# Reading a nanobody interface with a DUF2255 protein

An arginine ends the chain of the target, a DUF2255 domain-containing protein from Actinomycetes. Its side chain combines a long hydrocarbon stem with a positively charged, hydrogen-bonding tip.

Target sequence: MSTWTDAELTTVDAVDELYVASVRPDGTMTRPVTIWAVRVDDRVYLRSVHGRGANWFKATRASGLGHVSIGGVERDVIFTEITDDAEQAQISQAYQAKYGRYAKSIVDSTRTPDALAATLLAIPR

Starting nanobody (VHH): QVQLQESGGGLVQAGGSLRLSCAASGTIFSIDIMGWYRQAPGKEREFVATIAGDTPAGYADSVKGRFTISRDNAKNTVYLQMNSLKPEDTAVYYCAVFKDSTTRPYALHVYWGQGTQVTVSS

Here is the predicted structure of the unmutated complex.
């Protein structure tokens, strides 16, 4: 069973930008898109601040399979949606902790109803 | 090579249930990804559900709470339990297997079944 290593989780804490790509139904990969990512304990999460209509988010739903690159870390992943309110609250706290140095309006965009509705767990495979 | 054969489709009344099966021949490892997709007339093929090992990877929003994916790794078979069926679930359902590509990083080889028709009447 694949998990994130401590070194990988440390990198997620330290590096602002994650590049996400998705496997299309024909097996090819989409072009990477730059997003923010957070860690809670041993789990890594992605949110679409533009909601479920964002092209990269829709692409993750096409197969549920993808790839992430952050700070030299490269992992193939499975994307699964998060709906649990307590877990969503932990994720929101993690965005504030990691990115709180940015303007308040920018960080707040990660915690809107649209962003919560577009929240993924990235499971390494 | 992997060959996939779906079964279990048919005609069912709205609110009914069906269970689809997909048997794979050839070498399938527990880490390979199996899944279900569907295509309605005049529409693009769309994701329904995927499973890696014994862990469901995700479901399309339109089927969450109604469909359940499962897998018998000993039989190389993936299942889709479809409950509370609606007319909009009418489609050809395709089984897929995603295997790692040995020649291209970050890409998968995809094998598709022939499809099985599911028709949900109102």
């Amino acid at each position: 069973m694949s998990t994130w290593t401590d070194a990988e989780l440390t990198t997620v804490d330290a590096v602002d930008e994650l590049y996400v790509a998705s496997v299309r139904p024909d097996g090819t990969m989409t072009r990477p898109v730059t997003i923010w990512a957070v860690r809670v304990d041993d789990r890594v999460y992605l949110r679409s601040v533009h909601g479920r209509g964002a092209n990269w988010f829709k692409a993750t739903r096409a197969s549920g399979l993808g790839h992430v690159s952050i700070g030299g870390v490269e992992r193939d992943v499975i994307f699964t949606e998060i709906t649990d309110d307590a877990e969503q609250a932990q994720i929101s706290q993690a965005y504030q902790a990691k990115y709180g140095r940015y303007a308040k309006s920018i960080v707040d965009s990660t915690r809107t109803p649209d962003a919560l509705a577009a929240t993924l767990l990235a499971i390494p495979r | 090579q992997v060959q996939l054969q779906e079964s279990g489709g048919g005609l069912v009344q709205a609110g009914g249930s069906l269970r689809l099966s997909c048997a794979a021949s050839g070498t399938i490892f527990s880490i390979d990804i199996m899944g279900w997709y569907r295509q309605a007339p005049g529409k693009e093929r769309e994701f329904v559900a995927t499973i890696a090992g014994d862990t469901p990877a995700g479901y399309a929003d339109s089927v969450k709470g109604r469909f359940t994916i499962s897998r018998d790794n000993a039989k190389n078979t993936v299942y889709l339990q479809m409950n509370s069926l609606k007319p909009e679930d009418t489609a050809v359902y395709y089984c897929a297997v995603f295997k790692d590509s040995t020649t291209r990083p970050y890409a998968l080889h995809v094998y598709w079944g022939q499809g099985t028709q599911v028709t949900v009447s109102s």

All structures and outcomes here are computed rather than measured. Numbering runs sequentially along each chain, without an antibody scheme. Every change is made to the binder, and each step is compared with the working design, the best so far. The starting nanobody has no reliably predicted position on the target.

## CDR2 and the neighbouring loops

Step 1. Is p.Thr50Arg in CDR2 with p.Tyr106Val in CDR3 predicted to be affinity-enhancing, affinity-reducing or neutral?

Result: Affinity-reducing, by prediction. Neither version is placed reliably on the target, so contacts cannot explain the loss. Both changes are dropped.

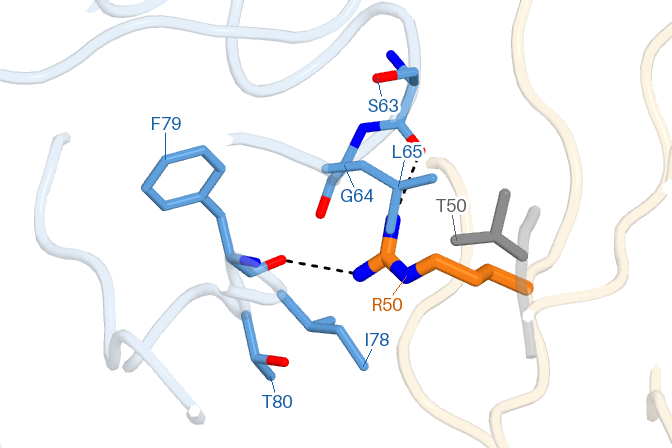
The p.Thr50Arg change, with the old side chain gray, the new one orange, and target residues including Leu65 and Ile78 blue. In every panel, a dashed line is a polar contact in that particular model; some don't hold up in repeat predictions, and the text doesn't count them.

Step 2. Is a variant with p.Ile33Leu, p.Gly58Ser and p.Leu108Ser, one in each CDR, expected to bind worse?

Result: Yes, it is expected to bind worse. Its placement remains uncertain, and no single change can be blamed. The starting sequence stays.

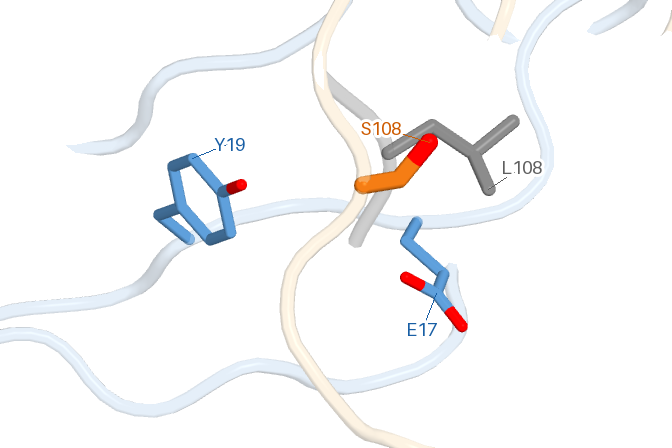
The p.Leu108Ser change with target Glu17 and Tyr19, the old binder overlaid on the new pose.

Step 3. Do p.Gly58Ala in CDR2 and p.Phe98Asn in CDR3 weaken the modelled interaction?

Result: Yes, the modelled interaction weakens. The pair adds a methyl group and trades an aromatic ring for an amide, but there is no dependable complex to show why that matters. Neither is kept.

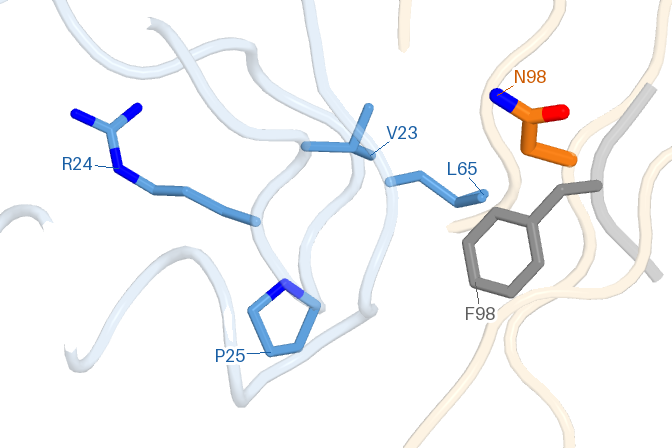
The p.Phe98Asn change with target Val23, Arg24, Pro25 and Leu65.

Step 4. Statement: p.Ala52Val with p.Pro56Leu, both in CDR2, would impair predicted recognition of the target. True?

Result: Not true; predicted recognition improves. The binder now takes a credible position, with its Val52 against target Ile78 and Arg125, and its Leu56 against target Ser2, Ile78, Ile123 and Arg125. The larger aliphatic side chains plausibly anchor CDR2 on a hydrophobic patch, though their separate shares are unknown. Both enter the working design.

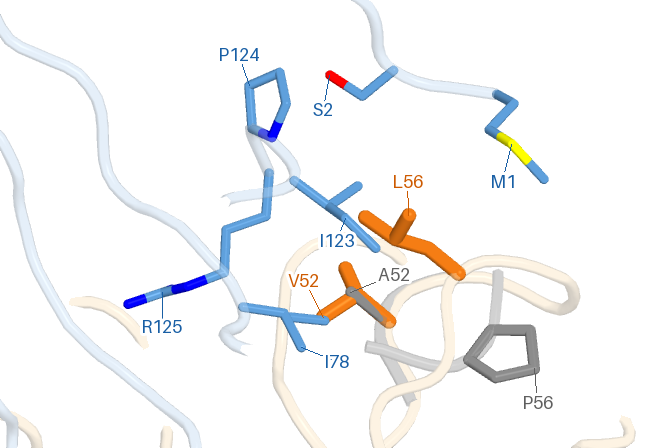
The p.Pro56Leu and p.Ala52Val changes with target Ser2, Ile78, Ile123 and Arg125, the old binder overlaid on the new pose.

## CDR3 and the target surface around Gly27

Step 5. Would you rate p.Asp100Arg with p.Leu108Tyr as positive, negative or null for computed affinity?

Result: Positive, as computed. Binder Asp100 lies near the similarly charged target Asp76, whereas Arg100 forms a salt bridge with it, despite approaching the positive target Arg125. Binder Tyr108 retains leucine's contact with target Val23 and its backbone hydrogen bond to Gly27, while adding packing against Gly27 and a hydrogen bond to Arg125. Either change could contribute, and both are kept.

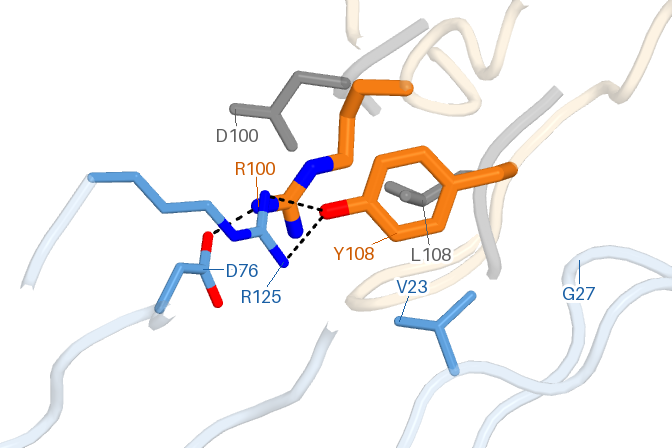
The p.Leu108Tyr and p.Asp100Arg changes with target Val23, Gly27, Asp76 and Arg125.

Step 6. Does p.Tyr108Asp strengthen predicted binding?

Result: No, predicted binding gets far weaker. The binder can no longer be placed with confidence. Aspartate might seem a partner for target Arg125, but it is short and lacks the ring that rests on target Val23 and Gly27. That packing probably matters more than an opposite charge, and binder Tyr108 stays.

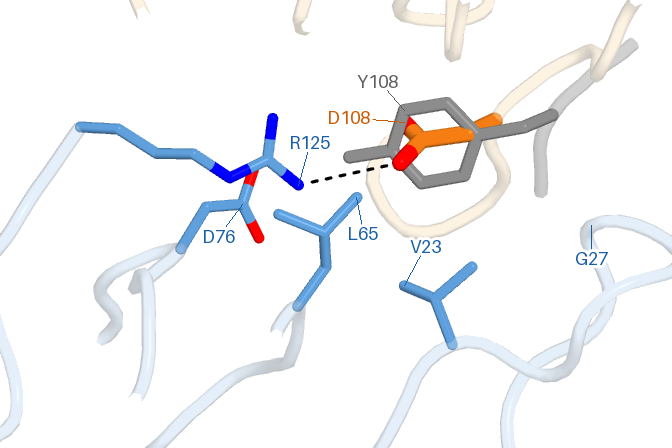
The p.Tyr108Asp change with target Val23, Gly27, Leu65, Asp76 and Arg125.

Step 7. How would you classify p.Thr50Ser, p.Tyr106Arg and p.Ala107Ile together: predicted to enhance affinity, reduce it or leave it alone?

Result: They are predicted to reduce it. Binder Thr50 rests against target Ile78, while the smaller serine only grazes Ile78 and Leu65. Binder Arg106 keeps tyrosine's contacts with target Met29 and His67, adding a hydrogen bond to His67 and a salt bridge to Glu74. Binder Ile107 reaches target Thr28. Lost CDR2 packing may outweigh these gains, but the cause is not isolated. All three are dropped.

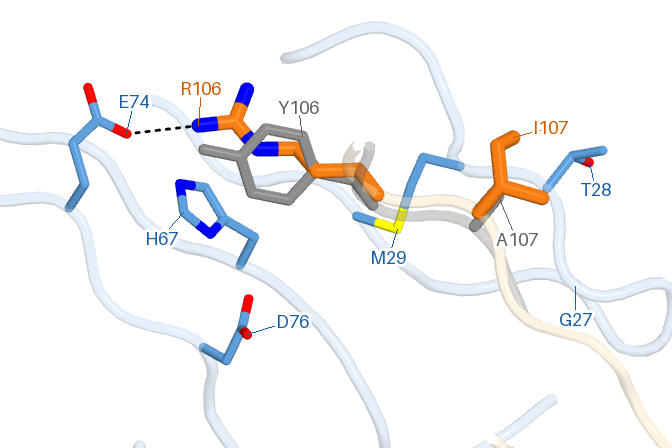
The p.Tyr106Arg and p.Ala107Ile changes with target Thr28, Met29, His67 and Glu74.

Step 8. Is the p.Tyr106Asn variant expected to bind worse?

Result: No, it is expected to bind better. Binder Tyr106 lies against target Met29 and His67, whereas asparagine only brushes target Gly27 and Met29. These lighter contacts do not explain the improvement. Asn106 joins the working design.

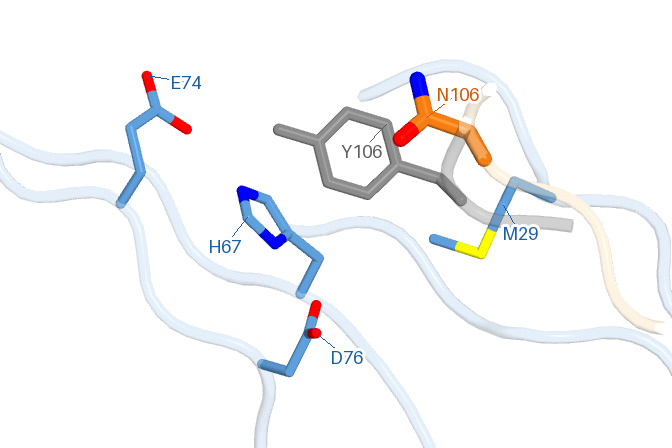
The p.Tyr106Asn change with target Met29, His67, Glu74 and Asp76.

Step 9. Does p.Ala107Leu weaken the modelled interaction?

Result: No, the modelled interaction tightens. Binder Ala107 scarcely reaches target Gly27, but leucine settles against target Thr28. The longer nonpolar side chain probably covers loop surface that alanine leaves open. The change is carried forward.

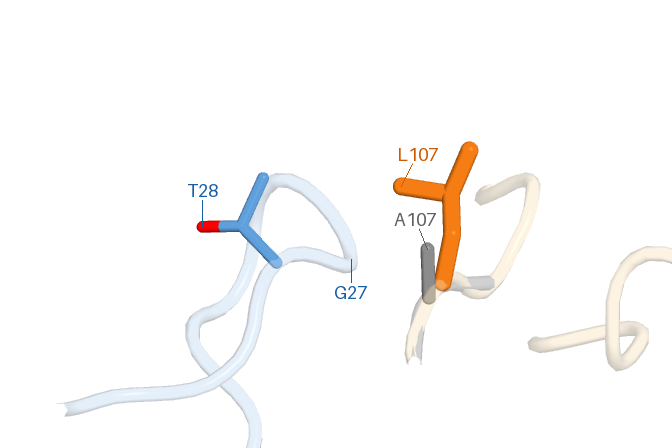
The p.Ala107Leu change with target Gly27 and Thr28.

## The target strands around Leu65 and Ile78

Step 10. Statement: p.Val52Ile with p.Gly58Arg would impair predicted recognition. True?

Result: True, predicted recognition is greatly impaired. In the working design, Val52 meets target Ile78, and binder Gly58 skims target Ile78, Phe79 and Thr80. The variant has no trustworthy placement. Extra bulk or charge may prevent CDR2 from lying close to this strand, though either change could be responsible. Both are discarded.

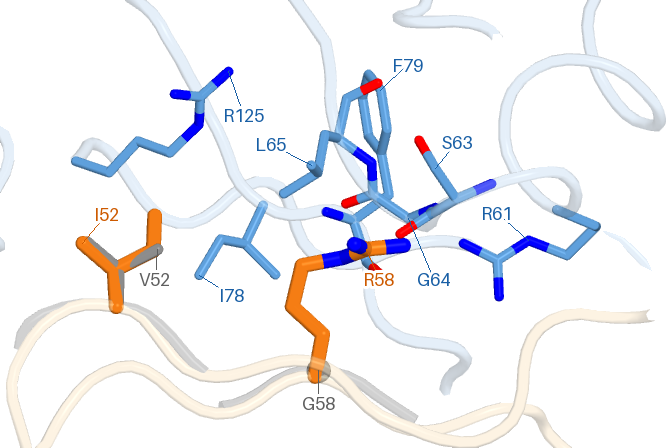
The p.Gly58Arg and p.Val52Ile changes with target Leu65, Ile78 and Phe79, the variant overlaid on the earlier pose.

Step 11. Is p.Gly58Arg with p.Phe98Arg positive, negative or null for computed affinity?

Result: Strongly negative, as computed. Again no reliable complex emerges. Binder Phe98 ordinarily sits against target Val23, Pro25 and Leu65, a nonpolar cluster likely to suit a charged side chain poorly. However, this step shares p.Gly58Arg with the previous one, so crowding near target Ile78 could also account for the loss. The binder keeps Gly58 and Phe98.

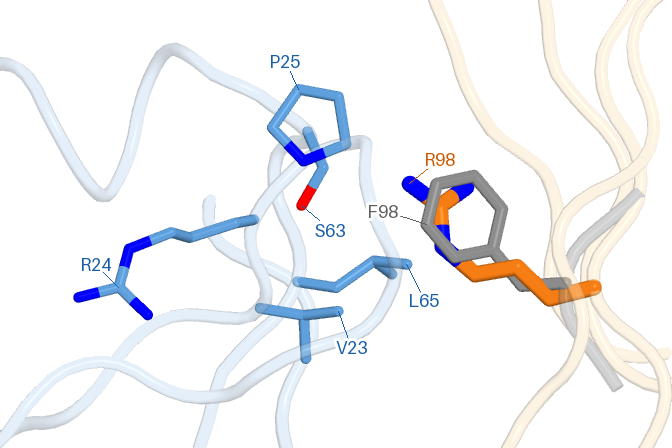
The p.Phe98Arg change with target Val23, Pro25 and Leu65, the variant overlaid on the earlier pose.

## CDR1 and the middle of CDR3

Step 12. Do p.Ile33Val and p.Leu107Ser strengthen predicted binding?

Result: No, predicted binding gets weaker. Binder Val33 preserves the contact with target Leu65, but binder Ser107 gives up target Thr28 and only grazes Gly27. Elsewhere, binder Tyr37 gains a hydrogen bond to the backbone of target Ser63, and binder Trp112 meets target Pro25. Losing the leucine is a plausible cause, consistent with step 9, though it is not tested alone here. Neither change is kept.

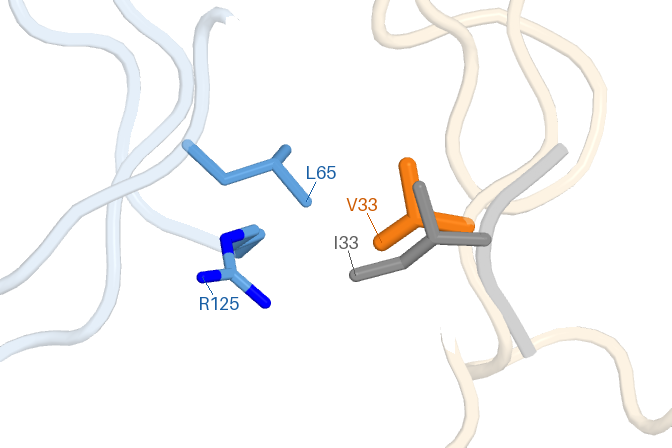
The p.Ile33Val change with target Leu65 and Arg125.

Step 13. Is p.Asn106Gly predicted to be affinity-enhancing, affinity-reducing or neutral?

Result: Affinity-reducing, by prediction. In the current working design, Asn106 rests against target Met29. Glycine makes only glancing contact with target Gly27, Thr28 and Met29, although binder Trp112 gains packing against target Pro25. Removing the side chain may cost contact and loosen the loop, and Asn106 stays.

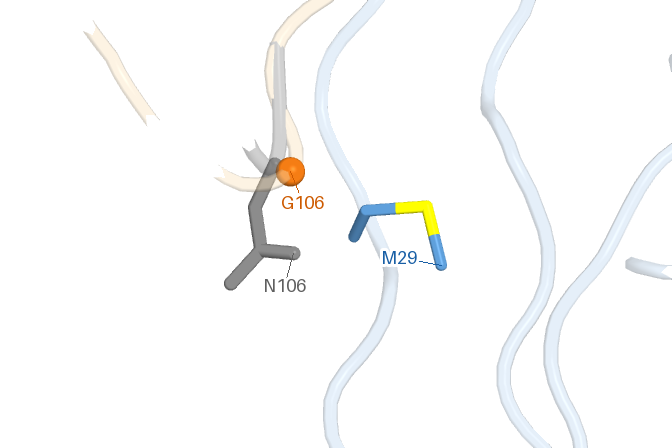
The p.Asn106Gly change with target Met29.

Step 14. Is a variant with p.Ile31Asp, p.Ile33Val and p.Lys99Arg expected to bind worse?

Result: No, it is expected to bind better. Binder Ile31 has no lasting target contact, whereas Asp31 lightly touches target Arg125, perhaps offering some charge attraction. Binder Val33 now meets Arg125 as well as target Leu65. Binder position 99 makes no stable contact with either side chain.

The wider interface shifts too. Binder Tyr37 gains a hydrogen bond to the backbone of target Ser63, and binder Phe47 and Tyr59 form backbone-to-backbone hydrogen bonds with target Arg61 and Glu81, respectively. Binder Phe47 leaves target Ala62 and binder Leu56 leaves target Arg125, whose positive charge is also no longer close to binder Arg100. The benefit may come from this overall reseating, with no change individually credited. All three are kept.

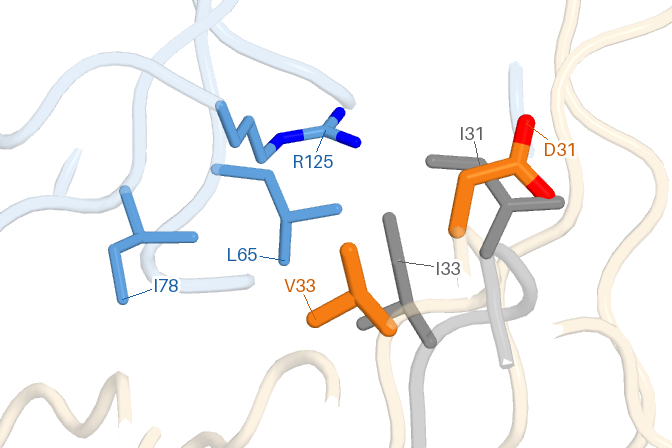
The p.Ile33Val and p.Ile31Asp changes with target Leu65, Ile78 and Arg125.

Step 15. Do p.Ser30Arg and p.Asp31Ser weaken the modelled interaction?

Result: No, the modelled interaction is essentially unaffected. Binder position 30 has no persistent contact before or after, and binder Ser31 loses only the light touch on target Arg125. This suggests that the aspartate is not essential. The working design is unchanged.

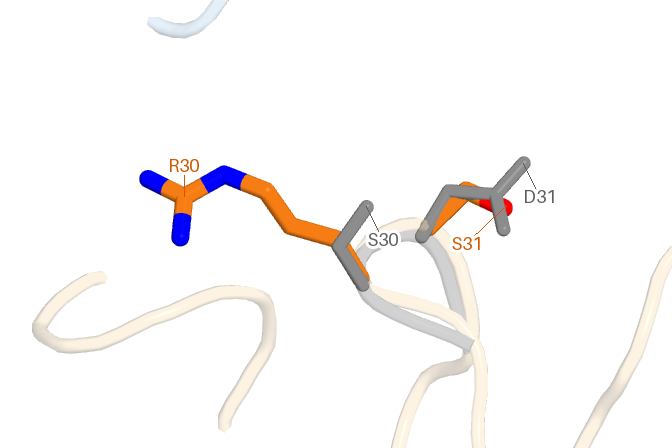
The p.Asp31Ser and p.Ser30Arg changes, with no target residue near enough to draw.

Step 16. Does p.Asn106Gly strengthen predicted binding in the present working design?

Result: No, predicted binding gets far weaker. Glycine again exchanges packing against target Met29 for faint contacts with Gly27, Thr28 and Met29. This time binder Tyr108 also loses its packing against target Met29 and Arg125, and binder Arg100 returns close to the like charge of Arg125. The asparagine may therefore help hold its CDR3 neighbours in place, and it is retained.

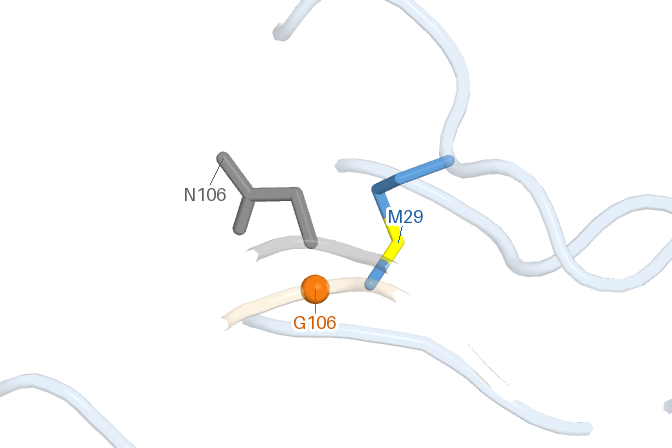
The p.Asn106Gly change beside target Met29.

## The whole interface

The best design overall comes from step 14, with a confidently modelled interface and far better predicted binding than the start. It carries p.Ile31Asp, p.Ile33Val, p.Ala52Val, p.Pro56Leu, p.Lys99Arg, p.Asp100Arg, p.Tyr106Asn, p.Ala107Leu and p.Leu108Tyr.

Final sequence: QVQLQESGGGLVQAGGSLRLSCAASGTIFSDDVMGWYRQAPGKEREFVATIVGDTLAGYADSVKGRFTISRDNAKNTVYLQMNSLKPEDTAVYYCAVFRRSTTRPNLYHVYWGQGTQVTVSS

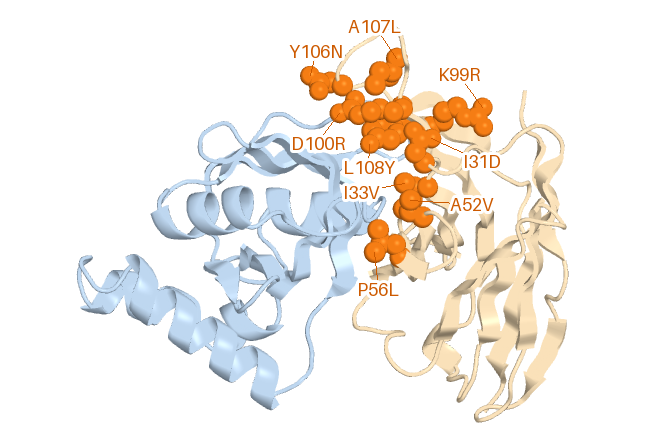
The final complex, with the target pale blue, the binder pale orange and side chains that differ from the start as orange spheres.

The predictions favor aliphatic side chains over the target's nonpolar strands: binder Val33 on target Leu65, Val52 on target Ile78 and Leu56 on target Ile123. In CDR3, they favor aromatic Phe98 and Tyr108 around target Val23 and Leu65, with the tyrosine also hydrogen-bonding to target Gly27 and Arg125. The same loop does best with positive Arg100 opposite target Asp76, compact Asn106 beside target Met29 and nonpolar Leu107 on target Thr28. Binder Tyr37, Phe47, Tyr59, Asp61, Lys64 and Trp112 add hydrogen bonds, but no step tests them.

The predictions argue most directly against aspartate at binder position 108 and glycine at 106. Less certainly, because the changes come in groups, they disfavor enlarging binder Gly58, replacing Thr50, or putting polar side chains at 98 and 107.